# A nanobody against a PadR family regulator

The target was a PadR family transcriptional regulator from Actinomycetes, possibly a single domain of it. The site combined helical surfaces with neighbouring strands and loops. All structures and binding effects described here came from computation rather than measurement.

Target sequence: MRERTFLILLALTPQARDGSGITRAVRELSGGAVSLRAATLYGELDRLTGCELIEVDREEAWRGRMRRYYRLDYHGAIELDRQSALRRRAAAMGGGAGAAMGGGLGAGGGSLWRILLRGLSH

Starting nanobody: QVQLVESGGGLVQAGGSLRLSCAASGFTLENYHVAWYRQAPGKEREWVAAISSGSSRRRYADSVKGRFTISRDNAKNTVYLQMNSLKPEDTAVYYCNVVRIFTIGRIIFYWGQGTQVTVSA

Predicted starting complex, target first:
Amino acid sequence: MRERTFLILLALTPQARDGSGITRAVRELSGGAVSLRAATLYGELDRLTGCELIEVDREEAWRGRMRRYYRLDYHGAIELDRQSALRRRAAAMGGGAGAAMGGGLGAGGGSLWRILLRGLSH
Amino acid sequence: QVQLVESGGGLVQAGGSLRLSCAASGFTLENYHVAWYRQAPGKEREWVAAISSGSSRRRYADSVKGRFTISRDNAKNTVYLQMNSLKPEDTAVYYCNVVRIFTIGRIIFYWGQGTQVTVSA
């Protein structure tokens, strides 16, 4: 699973979001490292909907436009949990230092790991 | 405290029907995805059906499409699995699973204790 796809699913864990909300959450979750262009975002949303990992939550009329909100599907939550576990195992096996908050597979990877640990504890 | 309790299992002849219930306490099921799984002796647990949070979107494994129906009764805080045209291969312990999402990236899965379904030839 690509990092941007993982971040999209992660962004949908607390609530349904529209396209702009997803873009904002992904940028925040990646510490600014991932900025999704509209074409890329909606292409992934269509693919993830077709794969049944996300679903349309609702559509709202707002200022003459239709805003579509997406939410995590049951299978999306399962896949996100699997991907989170794989990333924790890879970080732990990848040589300890890479799993630490100050280290990792890269700055973005380290930040994502901290977010994953926060989201999976408590 | 959070609890999930499955009920409605039993012995039934092939071609018969059963209705399983998954009742929740300590939280409102309407807000969560609910799924049914089953595990036959010597086999891995397999997904059977799911119902979306707050909605009527329902999904089924190919092996049960057209025979099983998942439904939700929010007034009773319960999810059902209506199983019709039962076959011996449907024999398994059936489990209810609820996905709770608390905060960004925090997903918790709750499992019931299971209810035995036995389908005789």

Numbering runs sequentially along each chain, without an antibody scheme. Initially, binder His33, Ala35, Tyr37, Ala50, Asn97 and Val99 surrounded target Tyr74. CDR2 faced target Glu52, Glu55, Arg71 and Asp73, while CDR3 lay against the helices bearing Thr13 and Asp81. Every substitution was made in the nanobody, and each mutant was compared with the working design, the best so far.

## The CDR2 serines and the CDR3 loop

With p.Ser52Val/p.Ser53Arg/p.Ile107Val, predicted binding was weaker. The serines had hydrogen-bonded to target Glu55 and Arg71, and Ile107 had rested against target Thr13, Ala77 and Leu80. Losing the hydroxyls or putting arginine near arginine may have hurt, but no reliable pose emerged.

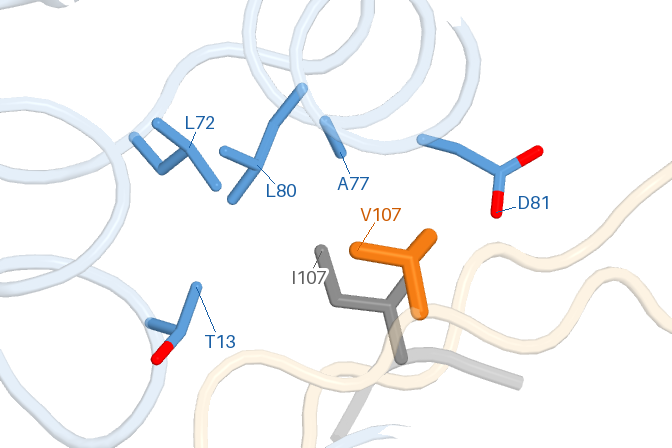
p.Ile107Val laid onto the earlier pose near target Thr13, Ala77 and Leu80, with the old side chain gray, the new one orange and target residues blue. Each close-up shows one of several predicted models, with close polar atoms joined by dashes; the discussion ignores those that don't recur across predictions.

Predicted affinity decreased with p.Ser53Thr/p.Val99Ile/p.Arg106Ile. Arg106 had only grazed the target's tail, whereas Ser53 and Val99 engaged target Arg71 and Tyr74. Extra bulk there might have interfered, though the placement was too uncertain to tell.

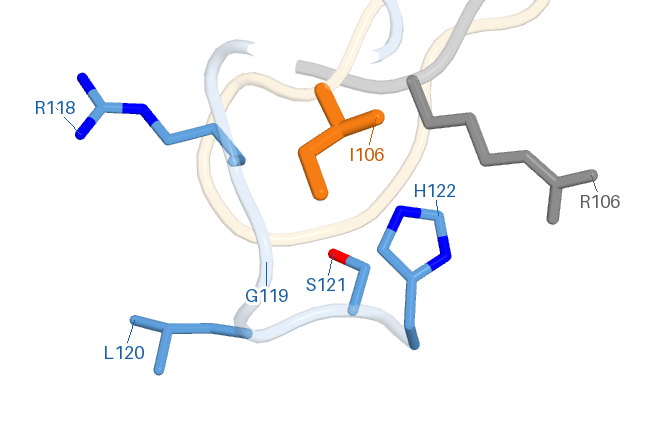
p.Arg106Ile with target residues Arg118 to His122.

On its own, p.Gly105Met was predicted to destabilize the complex. The glycine backbone had hydrogen-bonded to target Thr13. A side chain may have disturbed that local geometry, but the mutant could not be positioned with confidence.

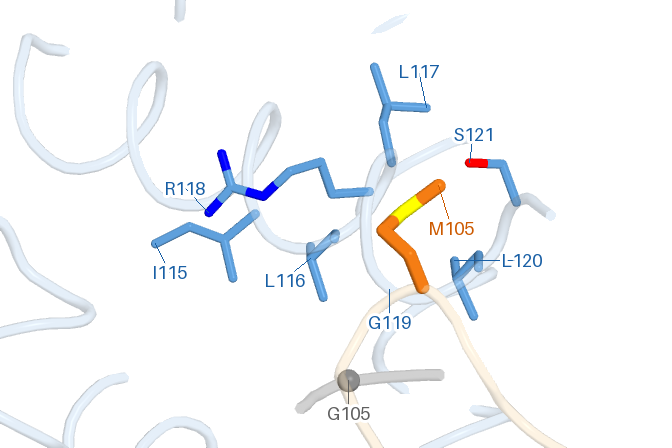
p.Gly105Met laid onto the earlier pose, with target residues Ile115 to Ser121.

Predicted affinity also fell with p.Ser53Phe/p.Asn97Asp/p.Ile107Val, again without a dependable pose. The substitutions removed a hydroxyl facing target Arg71, charged a hydrogen-bond partner of target Tyr74 and shortened a helix-facing side chain. Any could have contributed, and the working design remained the starting sequence.

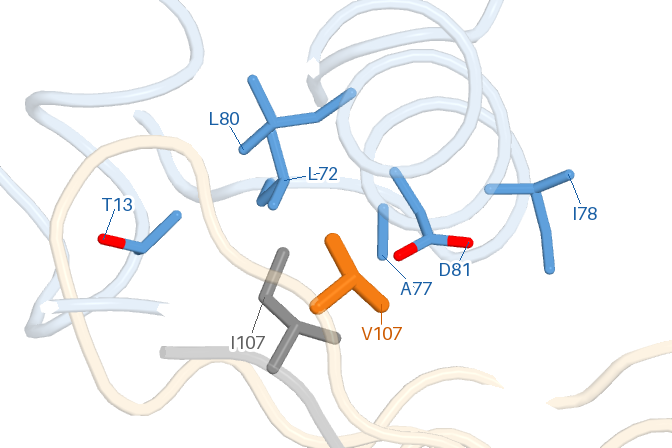
p.Ile107Val laid onto the earlier pose beside target Thr13, Ala77, Leu80 and Asp81.

## The acidic patch and the helical face

The substitution p.Arg59Lys was predicted to boost binding and was carried forward. Lysine kept arginine's salt bridges to target Glu52 and Asp73, adding packing against Asp73 and a hydrogen bond to target His75. Its smaller charged group may have fitted this arrangement better, although the pose shifted and binder Ser52 lost its bond to target Glu55.

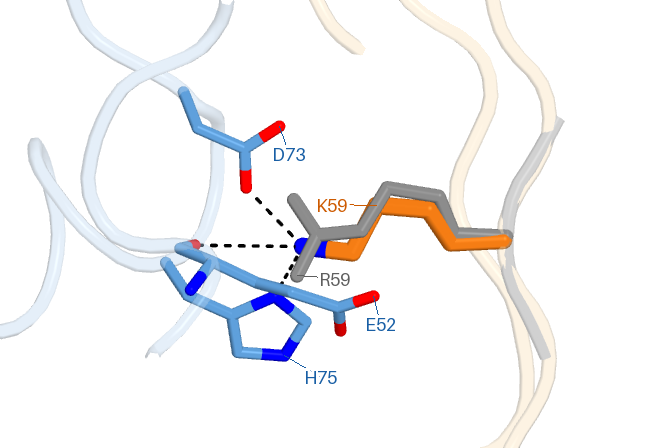
p.Arg59Lys, with the old binder laid onto the new pose, near target Glu52, Asp73 and His75.

Predicted affinity was essentially unchanged by p.Thr103Asp/p.Ile104Phe/p.Gly105Met/p.Tyr110Asp, which was not kept. Phe104 added target Ala11 to the isoleucine's contacts, and Met105 reached target Leu10, Ile115, Leu116 and Gly119, while the aspartates made little or no contact. More nonpolar packing thus brought no net gain, but methionine at 105 was tolerable in this combination.

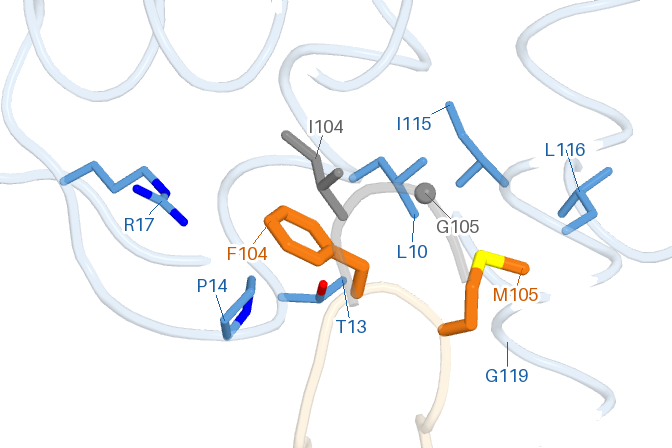
p.Ile104Phe and p.Gly105Met with target Leu10, Pro14, Ile115 and Leu116.

With p.Val99Leu/p.Phe109Asn, predicted binding was stronger, and the pair entered the working design. Valine had touched only target Tyr74, whereas the longer leucine also reached Ala77 and Ile78. Asn109 replaced phenylalanine's packing against target Ile78 and Asp81 with a hydrogen bond to Asp81. Plausibly, leucine covered the nonpolar patch while the amide suited the carboxylate, though neither was tested alone.

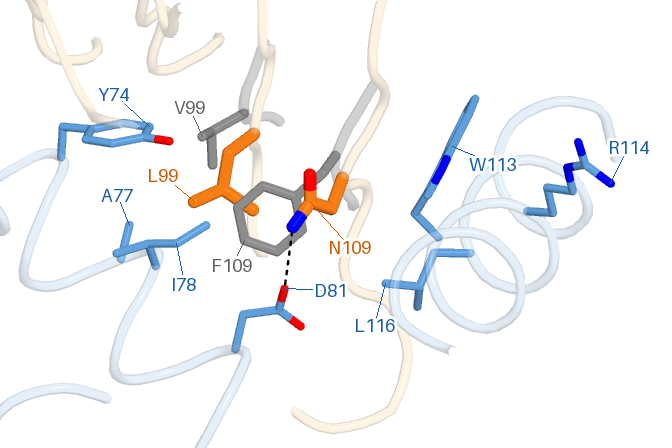
p.Phe109Asn and p.Val99Leu beside target Tyr74, Ala77, Ile78 and Asp81.

Predicted affinity fell sharply with p.Tyr32Leu/p.Lys59Asn/p.Asn109Phe, and no convincing pose remained. Tyr32 had made no steady contact, but Lys59 had bridged target Glu52 and Asp73, and Asn109 had bonded to target Asp81. Since the starting design accommodated Phe109, losing the positive charge was a likelier cause, though an unproven one.

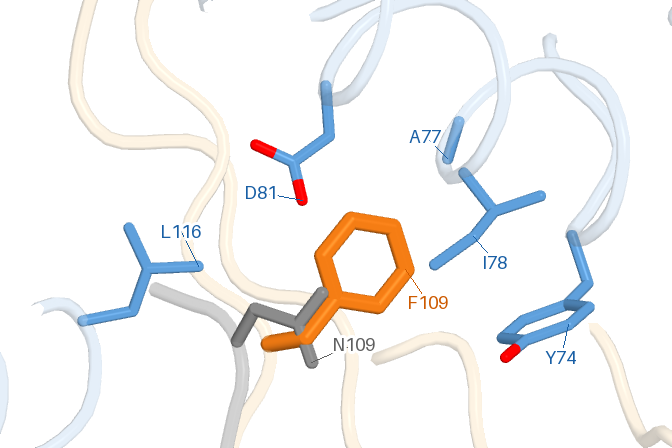
p.Asn109Phe laid onto the earlier pose near target Ile78 and Asp81.

## Around target Tyr74

The single substitution p.Ser52Asn was predicted to diminish binding. Asparagine preserved serine's hydrogen bonds to target Asp73 and the Tyr74 backbone, and added another to Glu55. However, the pose moved and binder Ser55 lost contact with target Glu55 and Arg71, which may have outweighed the gain.

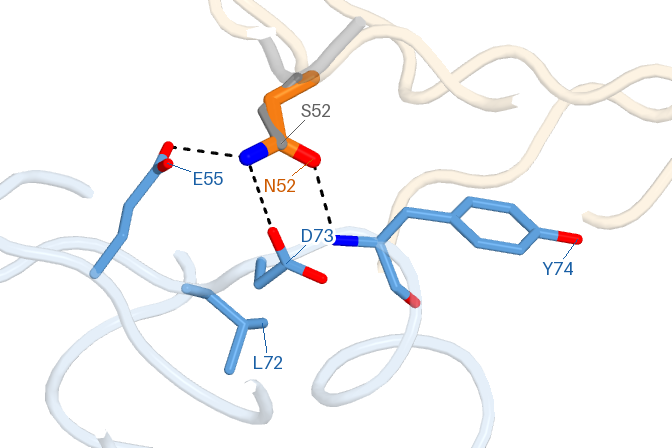
p.Ser52Asn with target Glu55, Asp73 and Tyr74.

Predicted binding was far weaker with p.Ala35Ser/p.Tyr110Gly, whose placement was unreliable. Ala35 had lain against target Tyr74, while Tyr110 had no consistent partner. A hydroxyl may have suited that aromatic contact poorly, or glycine may have loosened the base of CDR3.

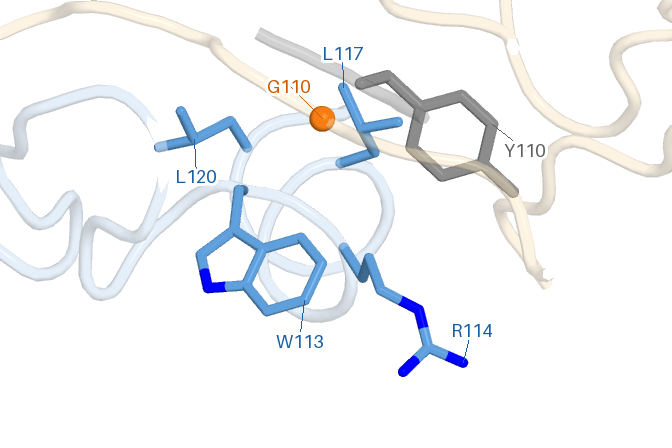
p.Tyr110Gly with target Trp113, Arg114, Leu117 and Leu120.

The combination p.His33Tyr/p.Thr103Gly/p.Arg106Leu/p.Ile107Gly was predicted to stabilize the complex and became the working design. Tyr33 kept histidine's packing on target Tyr74 and Ala77, and hydrogen-bonded to the target Leu72 backbone, as His33 had in the starting pose. The new CDR3 residues made scant contact, with position 107 leaving target Asp81. Tyrosine's longer reach was an attractive explanation, but the whole pose shifted, also bringing binder Trp47 against target Tyr74.

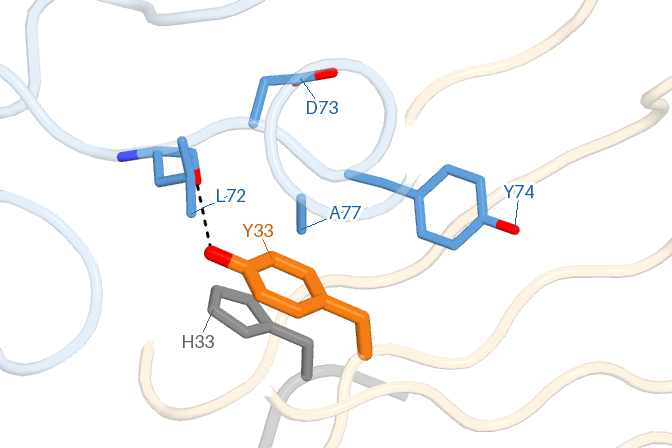
p.His33Tyr beside target Leu72, Asp73, Tyr74 and Ala77.

## The strand edge and the Asp81 helix

Predicted affinity held roughly steady with p.Ser55Asp/p.Lys59Arg/p.Ile104Leu/p.Ile108Leu, so the working design stayed. Asp55 turned a hydrogen bond with target Arg71 into a salt bridge, but sat close to the like-charged target Asp57. Arg59 added target Glu52 to the lysine's current partners, Glu55 and Asp73. The leucines largely lost the isoleucines' packing on target Leu10 and Leu117, so gains and losses may have cancelled.

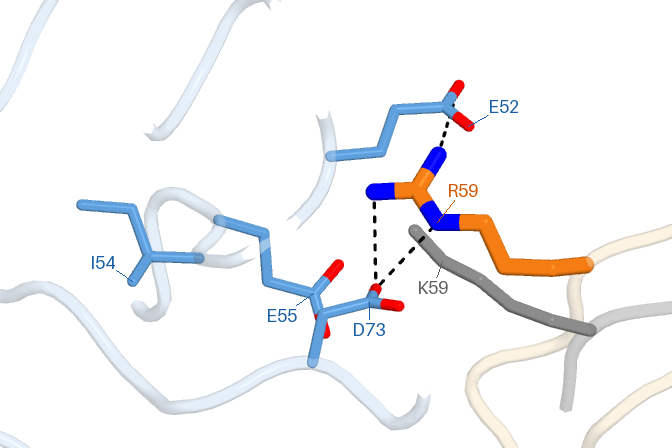
p.Lys59Arg with target Glu52, Glu55 and Asp73.

Predicted affinity rose with p.Val34Ala/p.Lys59Arg/p.Ile101Leu, and all three were retained. Ala34 merely brushed target Tyr74, and Leu101 matched isoleucine's contacts with target Thr13, Ala77, Leu80 and Asp81. Arg59 again spanned target Glu52, Glu55 and Asp73, while binder Arg57 gained contacts with target Val56 and Asp57. The broader charge network may have helped, but lysine's earlier advantage suggested that the preference at 59 depended on its surroundings.

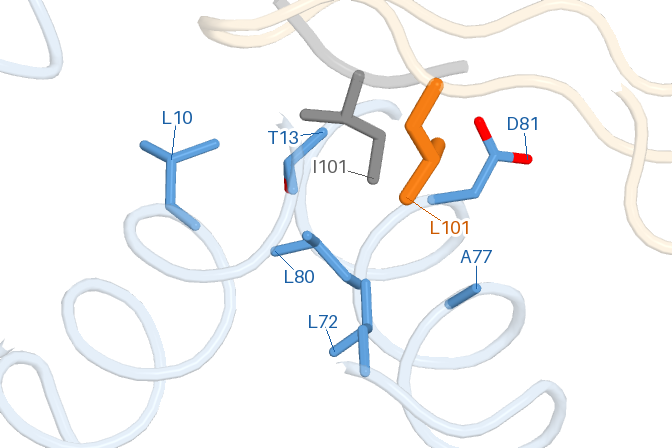
p.Ile101Leu near target Thr13, Ala77, Leu80 and Asp81.

With p.Asn109Asp, predicted affinity decreased. The hydrogen bond to target Asp81 disappeared, and the aspartate lay against target Arg114 instead. Binder Leu99 also lost contact with Asp81. Replacing a hydrogen-bond donor with a negative charge probably made that acidic neighbour repulsive.

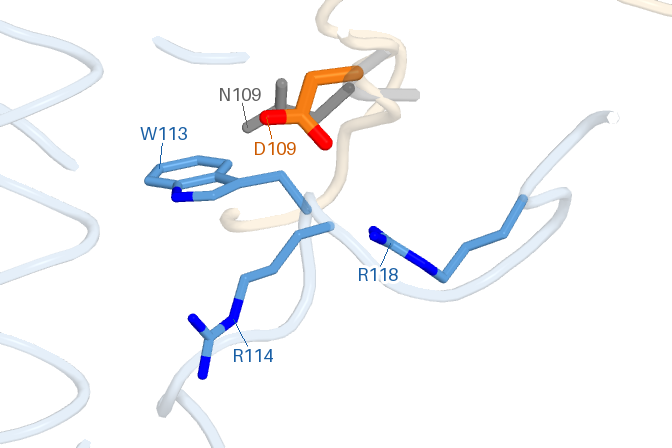
p.Asn109Asp, with the old binder laid onto the new pose, near target Trp113, Arg114 and Arg118.

Predicted binding was stronger with p.Ser52Asn/p.Gly54Asp/p.Leu101Ile, which was adopted. Asn52, unfavorable alone earlier, now only skimmed the target, Asp54 had no stable partner, and Ile101 lost leucine's contact with target Leu80. These contacts did not explain the gain. It may have arisen nearby, where binder Ser56 bonded to target Arg71, Tyr33 packed on target Asp73, and Arg57 moved onto target Glu55.

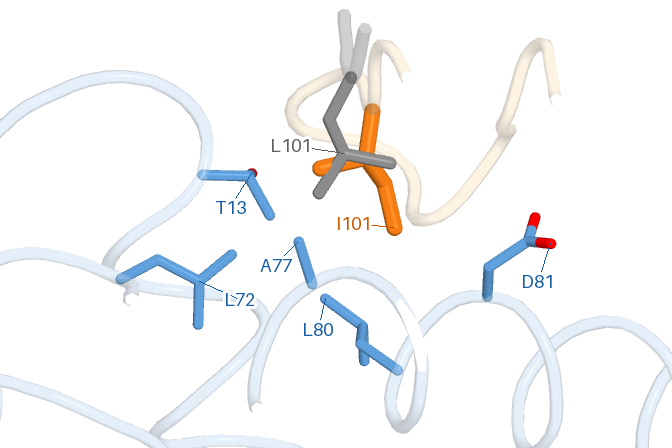
p.Leu101Ile beside target Thr13, Ala77, Leu80 and Asp81.

## The whole interface

That last mutant was the best overall, with a confidently modelled interface and much stronger predicted binding than the start. Its net changes were p.His33Tyr/p.Val34Ala/p.Ser52Asn/p.Gly54Asp/p.Val99Leu/p.Thr103Gly/p.Arg106Leu/p.Ile107Gly/p.Phe109Asn.

Final nanobody: QVQLVESGGGLVQAGGSLRLSCAASGFTLENYYAAWYRQAPGKEREWVAAINSDSSRRRYADSVKGRFTISRDNAKNTVYLQMNSLKPEDTAVYYCNVLRIFGIGLGINYWGQGTQVTVSA

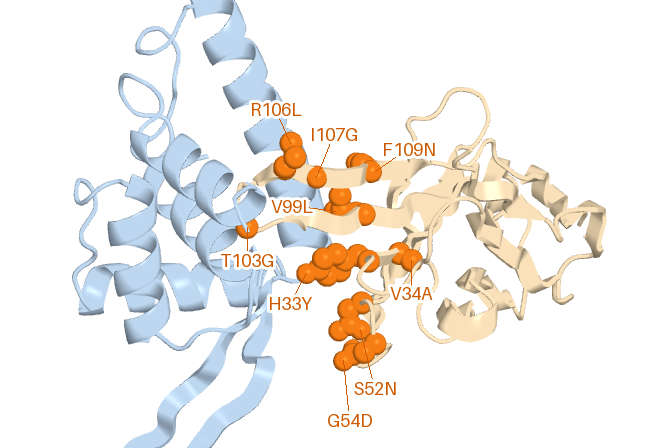
The final complex, with the target pale blue, the binder pale orange and side chains that differ from the start as orange spheres.

The predictions favored enclosing target Tyr74, with binder Tyr33, Ala35 and Ala50 providing packing and Tyr37 and Asn97 providing hydrogen bonds. Target Glu52, Glu55 and Asp73 suited positive side chains at binder positions 57 and 59, with either lysine or arginine workable at 59. The helical face around target Ala77 suited aliphatic residues, leucine at 99 and isoleucine or leucine at 101, while target Asp81 paired well with a neutral amide at 109.

The clearest thing to avoid was a negative charge at binder position 109. Removing the charge at 59, making 35 polar or enlarging Ser53 also accompanied weaker predicted binding, though only alongside other substitutions. Results at 52 and 105 depended on context, and added contacts there did not by themselves raise predicted affinity.